# Editing a minibinder against a phage tail assembly protein

The target is a phage tail assembly protein from Alteromonadales.

Target sequence: MNQKNTSLITMVRAAVELDYPIKRGDKEIKTIELRKPRAGEMRGLSLTDVLQMEFNALNRLLPRITNPALTEAEIMNLDPADLLQIGSEVTSFLLSKKMRGEMNEDVYQSS

Starting binder: NEVRRLLRRAIRLAERYPSGRGRIRRAVKRAVKIVASSKDSDERELFIAIAAARFVIRFLERADQ

Predicted starting complex, target first:
Amino acid sequence: MNQKNTSLITMVRAAVELDYPIKRGDKEIKTIELRKPRAGEMRGLSLTDVLQMEFNALNRLLPRITNPALTEAEIMNLDPADLLQIGSEVTSFLLSKKMRGEMNEDVYQSS
Amino acid sequence: NEVRRLLRRAIRLAERYPSGRGRIRRAVKRAVKIVASSKDSDERELFIAIAAARFVIRFLERADQ
Repeated sequence: MNQKNTSLITMVRAAVELDYPIKRGDKEIKTIELRKPRAGEMRGLSLTDVLQMEFNALNRLLPRITNPALTEAEIMNLDPADLLQIGSEVTSFLLSKKMRGEMNEDVYQSS
Repeated sequence: NEVRRLLRRAIRLAERYPSGRGRIRRAVKRAVKIVASSKDSDERELFIAIAAARFVIRFLERADQ
């Protein structure tokens, strides 16, 4: 396997283990897979709101990027600690050196 | 990282002790100021920590309503 490709795949996908699994009838979702949002998944959303983990932005984004795909109702019922962990992974995806120019909070450590 | 684990614990404490949510919110706000003034070398982790802390503060403010 190309080491470069493996690193890219790891950086664009993350598994999150839920402290409070989501129940779907007889099934439980204990782990969700997040993928890095693409431009299509960001449609109608403010990048700033997503990066700052605004609840309404996350509620609209997460159905588009989770596997299994979660509903907005399920996301609204997530434990806040689980939602925080998920939002932190999403923010981490979006903060690449190449992609962060617009949303840097003001100053890099080096100028 | 450590800061994010602390913030998750703050949420859980606030869920278990609703009467303490105001105190927890003020402690989180104080911690955010300390982290923001830190010369921690990892800009990405600092950004994520601040965003996470703001999430916690918003959660605690909403729960107080």

All structures and outcomes described here are computed predictions, and none comes from a binding measurement.

## Candidate 1: L60I

The edit L60I falls in binder helix 3, where L60 has no steady contact with the target. The candidate ranks better and becomes the baseline.

I60 makes no steady contact either, but the pose shifts. In binder helix 1, R8 and R12 lose their salt bridges to target D19, and I11 leaves target P80. In helix 2, R23 now packs on P80, while R26 packs against and hydrogen-bonds to target Y20. The benefit is probably indirect, with the branched isoleucine altering how the helices sit.

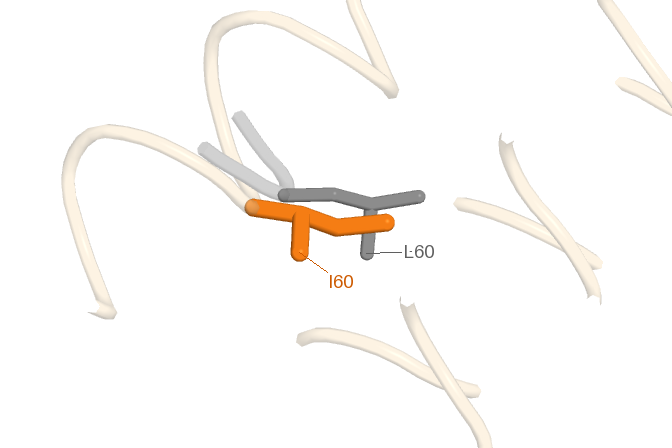
L60I, with the old side chain in gray and the new in orange; target residues, blue in these close-ups, are too distant to appear here. Each close-up shows one of several predicted models, with close polar atoms joined by dashes; some don't hold up in repeat predictions, and the text doesn't count them.

## Candidate 2: I48L

Binder I48, in helix 3, lies against target S88, T91, S92 and L95. With I48L the design ranks worse, and the edit is dropped.

L48 keeps S88 and T91 but loses S92 and L95, and binder A52 parts from target L84. Leucine is the same size as isoleucine but branches farther from the backbone, which seems to fit this stretch of target helix less well.

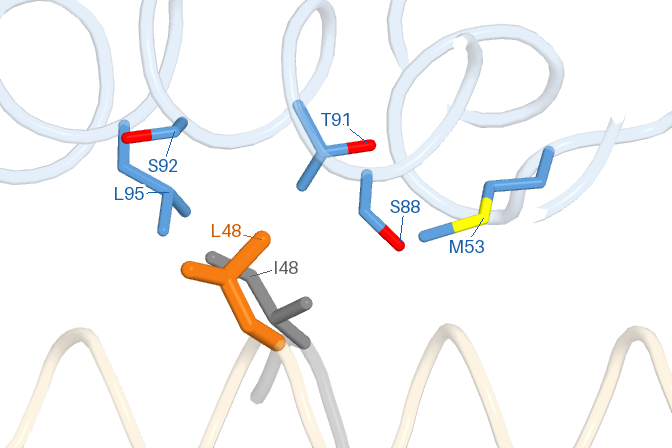
I48L beside target M53, S88, T91, S92 and L95.

## Candidate 3: A27F

A27F puts an aromatic ring in binder helix 2, where alanine rests on target P80. The result ranks far worse, so the baseline stands.

The variant has no reliable predicted pose from which to read contacts. A plausible explanation is that the helix passes too close to P80 to admit a ring.

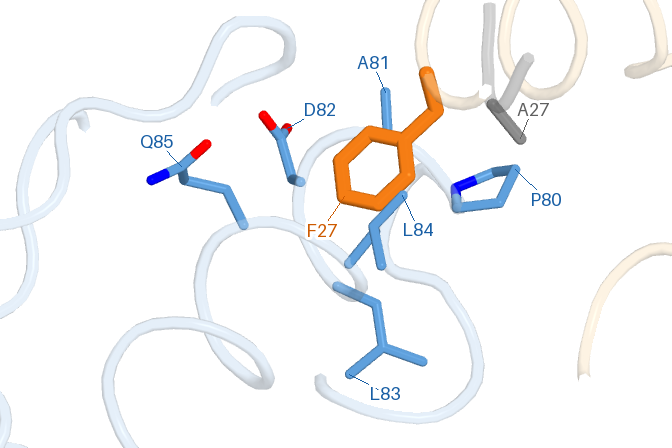
A27F laid onto the earlier pose, with target P80, A81, D82, L83, L84 and Q85.

## Candidate 4: R23P and E43P

This candidate replaces binder R23, which packs on target P80, and E43, which has no steady target contact. It ranks better, and both prolines are carried forward.

P23 still packs on P80, and P43 grazes target M99. They lie near the beginnings of helices 2 and 3, where proline can stiffen the backbone without breaking helical hydrogen bonds. That may explain the gain, though neither edit can be credited separately.

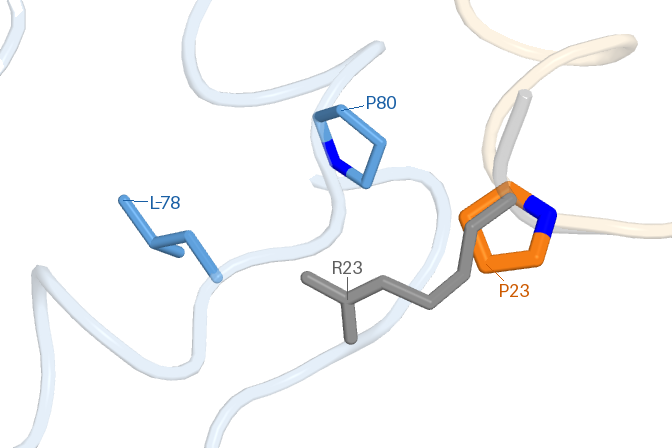
R23P near target L78 and P80.

## Candidate 5: D40S and F59Y

D40S alters a binder loop residue with no steady target contact, while F59Y alters a helix 3 ring that sits against target F55 and P80. Together they rank better and form the new baseline.

Y59 keeps the same partners, and S40 stays clear of the target. The contacts do not explain the improvement or assign it to either edit.

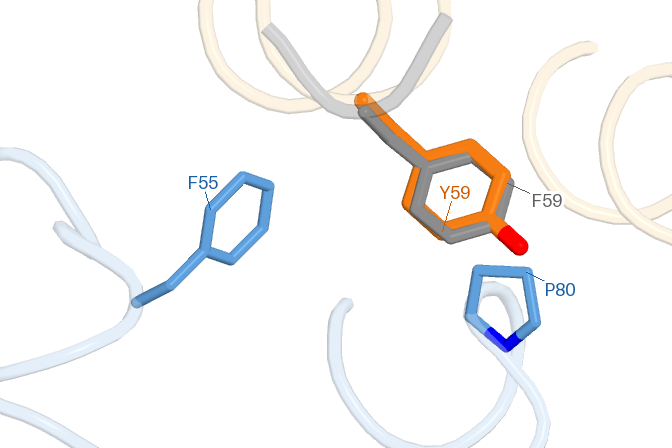
F59Y with target F55 and P80.

## Candidate 6: A27L and I48L

Here binder A27, on target P80, and I48, along target S88, T91, S92 and L95, both become leucine. The pair ranks worse and is discarded.

L27 reaches target L84 as well as P80, but L48 again gives up S92 and L95. Since I48L is unfavorable alone, the effect of A27L is unclear; its extra contact does not rescue the design.

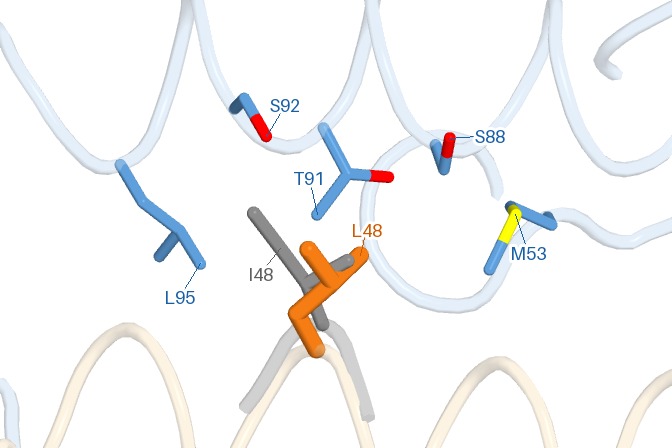
I48L facing target M53, S88, T91, S92 and L95.

## Candidate 7: I11D and I48L

I11D places a charge in binder helix 1, where I11 no longer has a steady target contact. It comes with I48L, at the position spanning target S88, T91, S92 and L95. This combination also ranks worse, leaving the baseline unchanged.

D11 finds no target partner. L48 loses S92 and L95, and binder A52 loses target L84. These losses match those of I48L alone, which could account for the result.

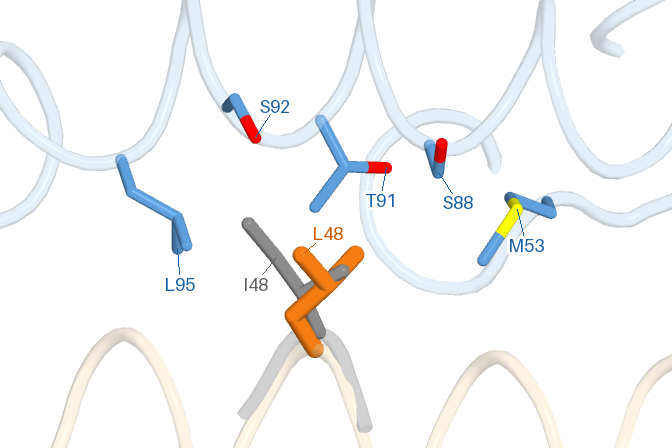
I48L and the nearby target residues M53, S88, T91, S92 and L95.

## Candidate 8: A27L and I34F

Both edits enlarge side chains in binder helix 2, where A27 touches target P80 and I34 touches target L84. The candidate ranks far worse, and neither is kept.

L27 adds a contact with L84, F34 moves from L84 to target S88, and binder R30 loses its hydrogen bond to target Q85. Extra bulk on both sides of R30 may disturb the seating of the helix.

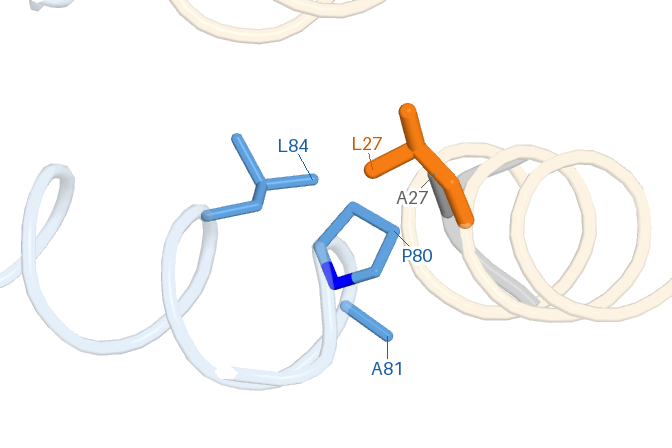
A27L with target P80, A81 and L84.

## Candidate 9: R30K

Binder R30, in helix 2, forms a salt bridge with target D19, hydrogen-bonds to Q85 and the backbone of A81, and packs along A81, L84 and Q85. R30K ranks about the same, and the baseline retains arginine.

K30 preserves the salt bridge and the packing without those hydrogen bonds. This suggests that a positive charge on a long side chain supplies most of what the position needs.

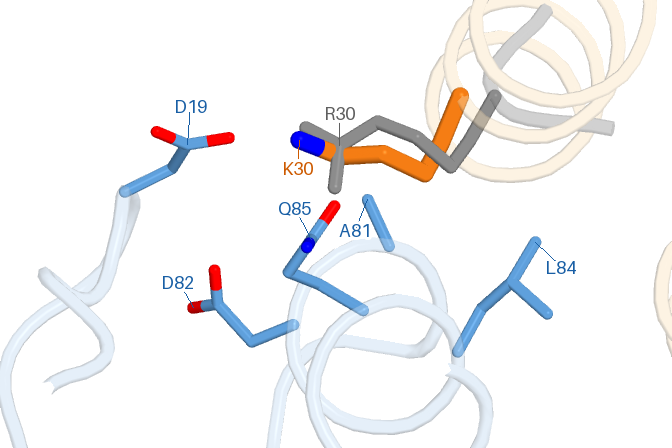
R30K among target D19, A81, D82, L84 and Q85.

## Candidate 10: I34F

I34F now appears alone, replacing the binder isoleucine that rests on target L84. It ranks far worse and is set aside.

F34 touches both L84 and target S88, and binder A51 gains target Q52. However, binder I48 loses S88, and binder R26 stops packing on target D79. The ring appears to crowd an occupied surface. This edit could by itself account for the large drop in candidate 8.

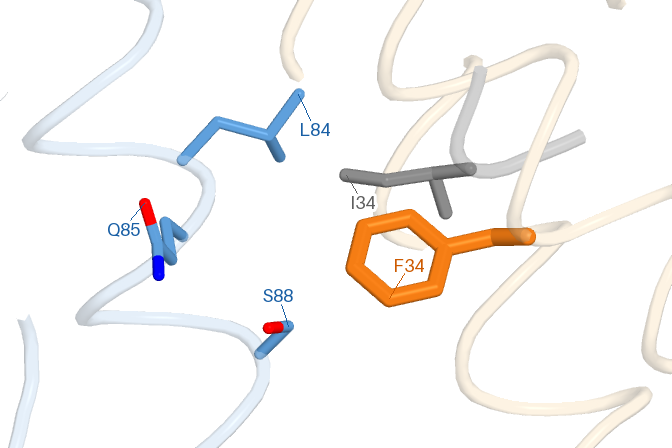
I34F next to target L84, Q85 and S88.

## Candidate 11: I48L

I48L is applied alone to the current baseline, in which binder I48 still contacts target S88, T91, S92 and L95. Once more the design ranks worse, so isoleucine stays.

L48 holds only S88 and T91. Binder A51 picks up target Q52, but A52 loses target L84 and R26 loses its packing on target D79. The recurring loss of S92 and L95 points to side-chain shape as the cause.

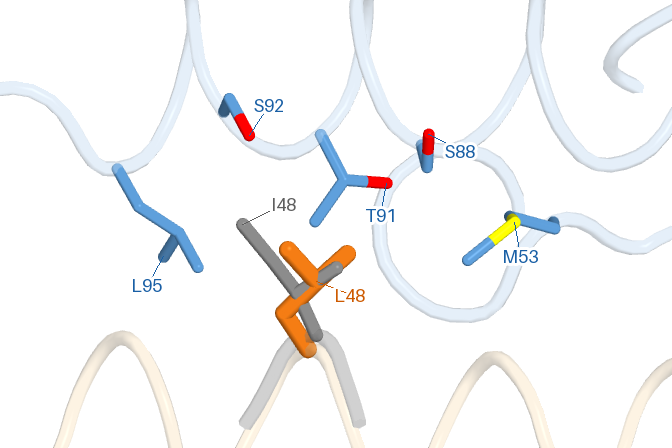
I48L shown against target M53, S88, T91, S92 and L95.

## Candidate 12: G22F and S41G

Binder G22 lies early in helix 2 and S41 in the loop before helix 3, and neither has a steady target contact. Making G22F and S41G together yields a design that ranks worse and is not adopted.

The new residues also stay off the target, so contacts offer no explanation. Removing one glycine and adding another might affect the binder's own backbone.

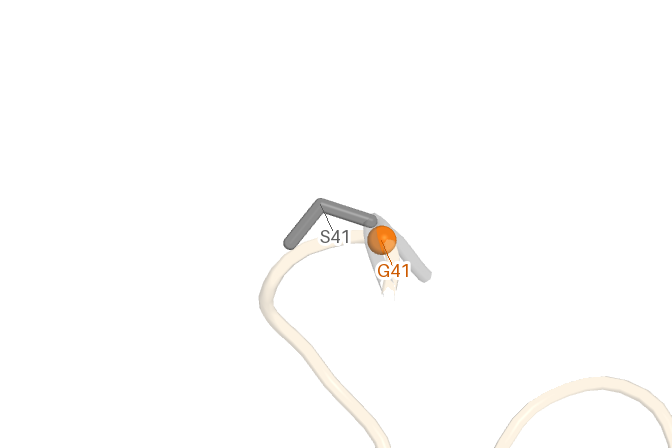
S41G, with the old binder laid onto the new pose and no target residue close enough to draw.

## Candidate 13: A52Q and R62I

These edits lie in binder helix 3, where A52 packs on target L84 and R62 on target F55. The candidate ranks far worse, and the baseline is retained.

Binder Q52 keeps L84 and adds a hydrogen bond to target S88, while I62 stays on target F55. In helix 2, R26 gains a salt bridge to target D19, but R26, A27 and R30 lose their packing on target D79, P80 and A81, respectively. The longer glutamine may push the binder out of position, although R62I could also contribute.

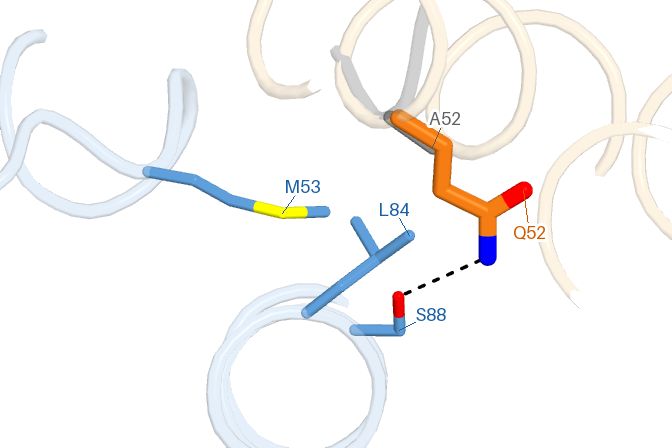
A52Q with target M53, L84 and S88.

## Candidate 14: R26I and F47L

Binder R26 packs on target Y20 and D79, with a hydrogen bond to the first and a salt bridge to the second. Binder F47, in helix 3, lies against target L51, T91 and L95. With R26I and F47L the design ranks far worse, and both edits are dropped.

No pose is predicted with confidence. Isoleucine cannot make arginine's polar bonds, and leucine offers less surface than phenylalanine, so either edit or both may be responsible.

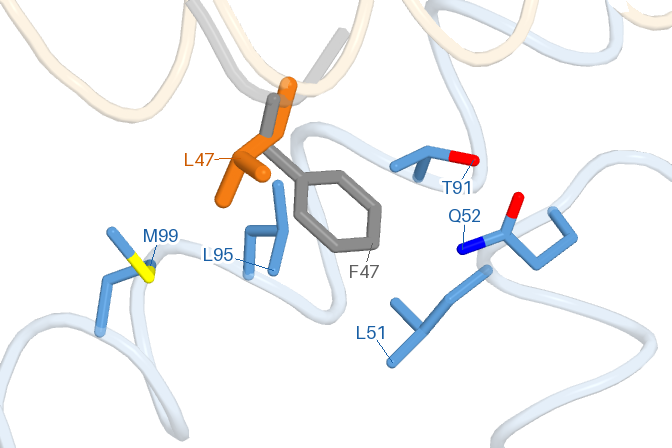
F47L laid onto the earlier pose, with target L51, Q52, T91, L95 and M99.

## Candidate 15: F47S and R54H

F47S removes the binder ring that meets target L51, T91 and L95, and R54H replaces a helix 3 arginine that only brushes target Q52. The outcome ranks worse, so the baseline holds.

S47 just skims L95, and H54 has no steady contact. Binder A51 gains target Q52 and M53, while binder A52 loses target L84. Lost hydrophobic packing at position 47 is the likelier cause, though it is not isolated.

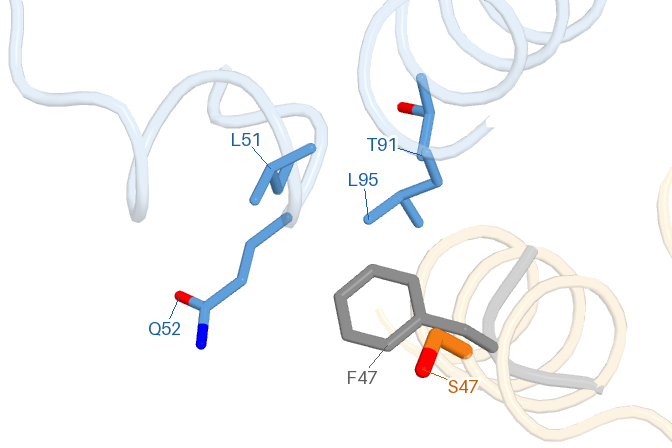
F47S near target L51, Q52, T91 and L95.

## Candidate 16: A27L and R54L

Leucines replace binder A27, which rests on target P80, and R54, which lightly touches target Q52. This candidate ranks far worse and is not kept.

Its pose is too uncertain to interpret. Crowding at position 27 would fit the A27F result, but A27L yields a pose in other pairings, so R54L or the combination may matter.

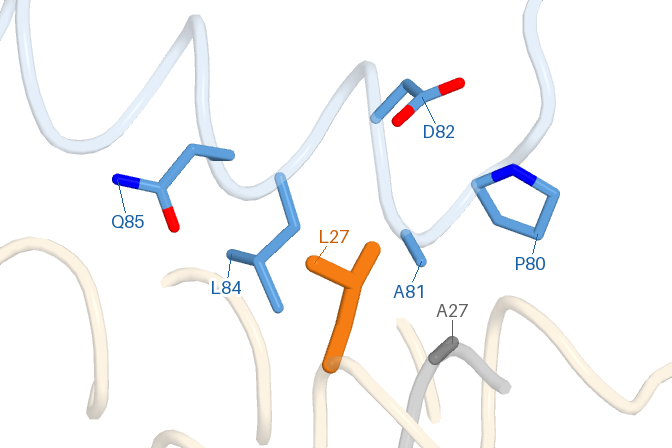
A27L laid onto the earlier pose, with target P80, A81, D82, L84 and Q85.

## The final design and what the target favors

Candidate 5 is the best overall, carrying R23P, D40S, E43P, F59Y and L60I. It ranks far better than the starting binder, and its interface is predicted with confidence.

Final binder: NEVRRLLRRAIRLAERYPSGRGPIRRAVKRAVKIVASSKSSDPRELFIAIAAARFVIRYIERADQ

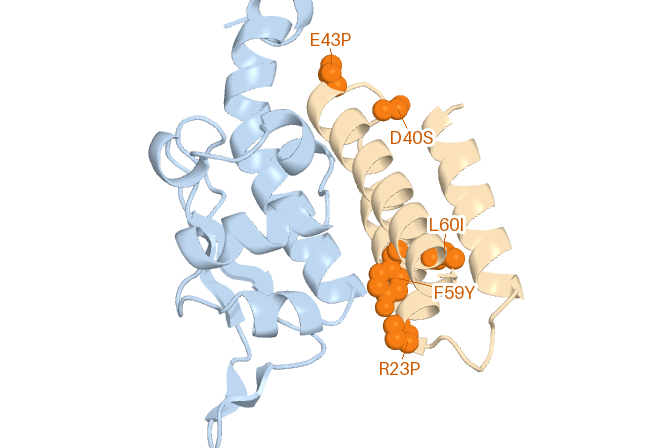
The final complex, with the target pale blue, the binder pale orange and the side chains that differ from the start as orange spheres.

The predictions favor a close fit of binder helices 2 and 3 around target P80 and L84. Alanine at binder position 27 and isoleucine at 34 suit this surface, and phenylalanine at either ranks far worse. A small residue at 52 also seems preferable, on the evidence of one paired edit. Next to this patch, long positive side chains meet the target's aspartates: binder R26 pairs with D79, and arginine or lysine at 30 pairs with D19.

Along helix 3, the predictions favor isoleucine over leucine at 48, covering target S88, T91, S92 and L95, and probably an aromatic ring at 47 against target L51, T91 and L95. Binder F55, R58, Y59 and R62 gather around target F55, with R58 also hydrogen-bonding to the backbone of target Q52 and M53. At the helix's other end, binder P43 meets target M103, and R44 meets L95 and M99. The individual importance of these residues is untested.

The edits that persist either keep existing packing or lie at or beyond the edge of the interface, including the prolines near the helix starts. The predictions argue against adding bulk to the closely packed center, even when it brings a new contact, and against stripping away the charged and aromatic side chains on its flanks.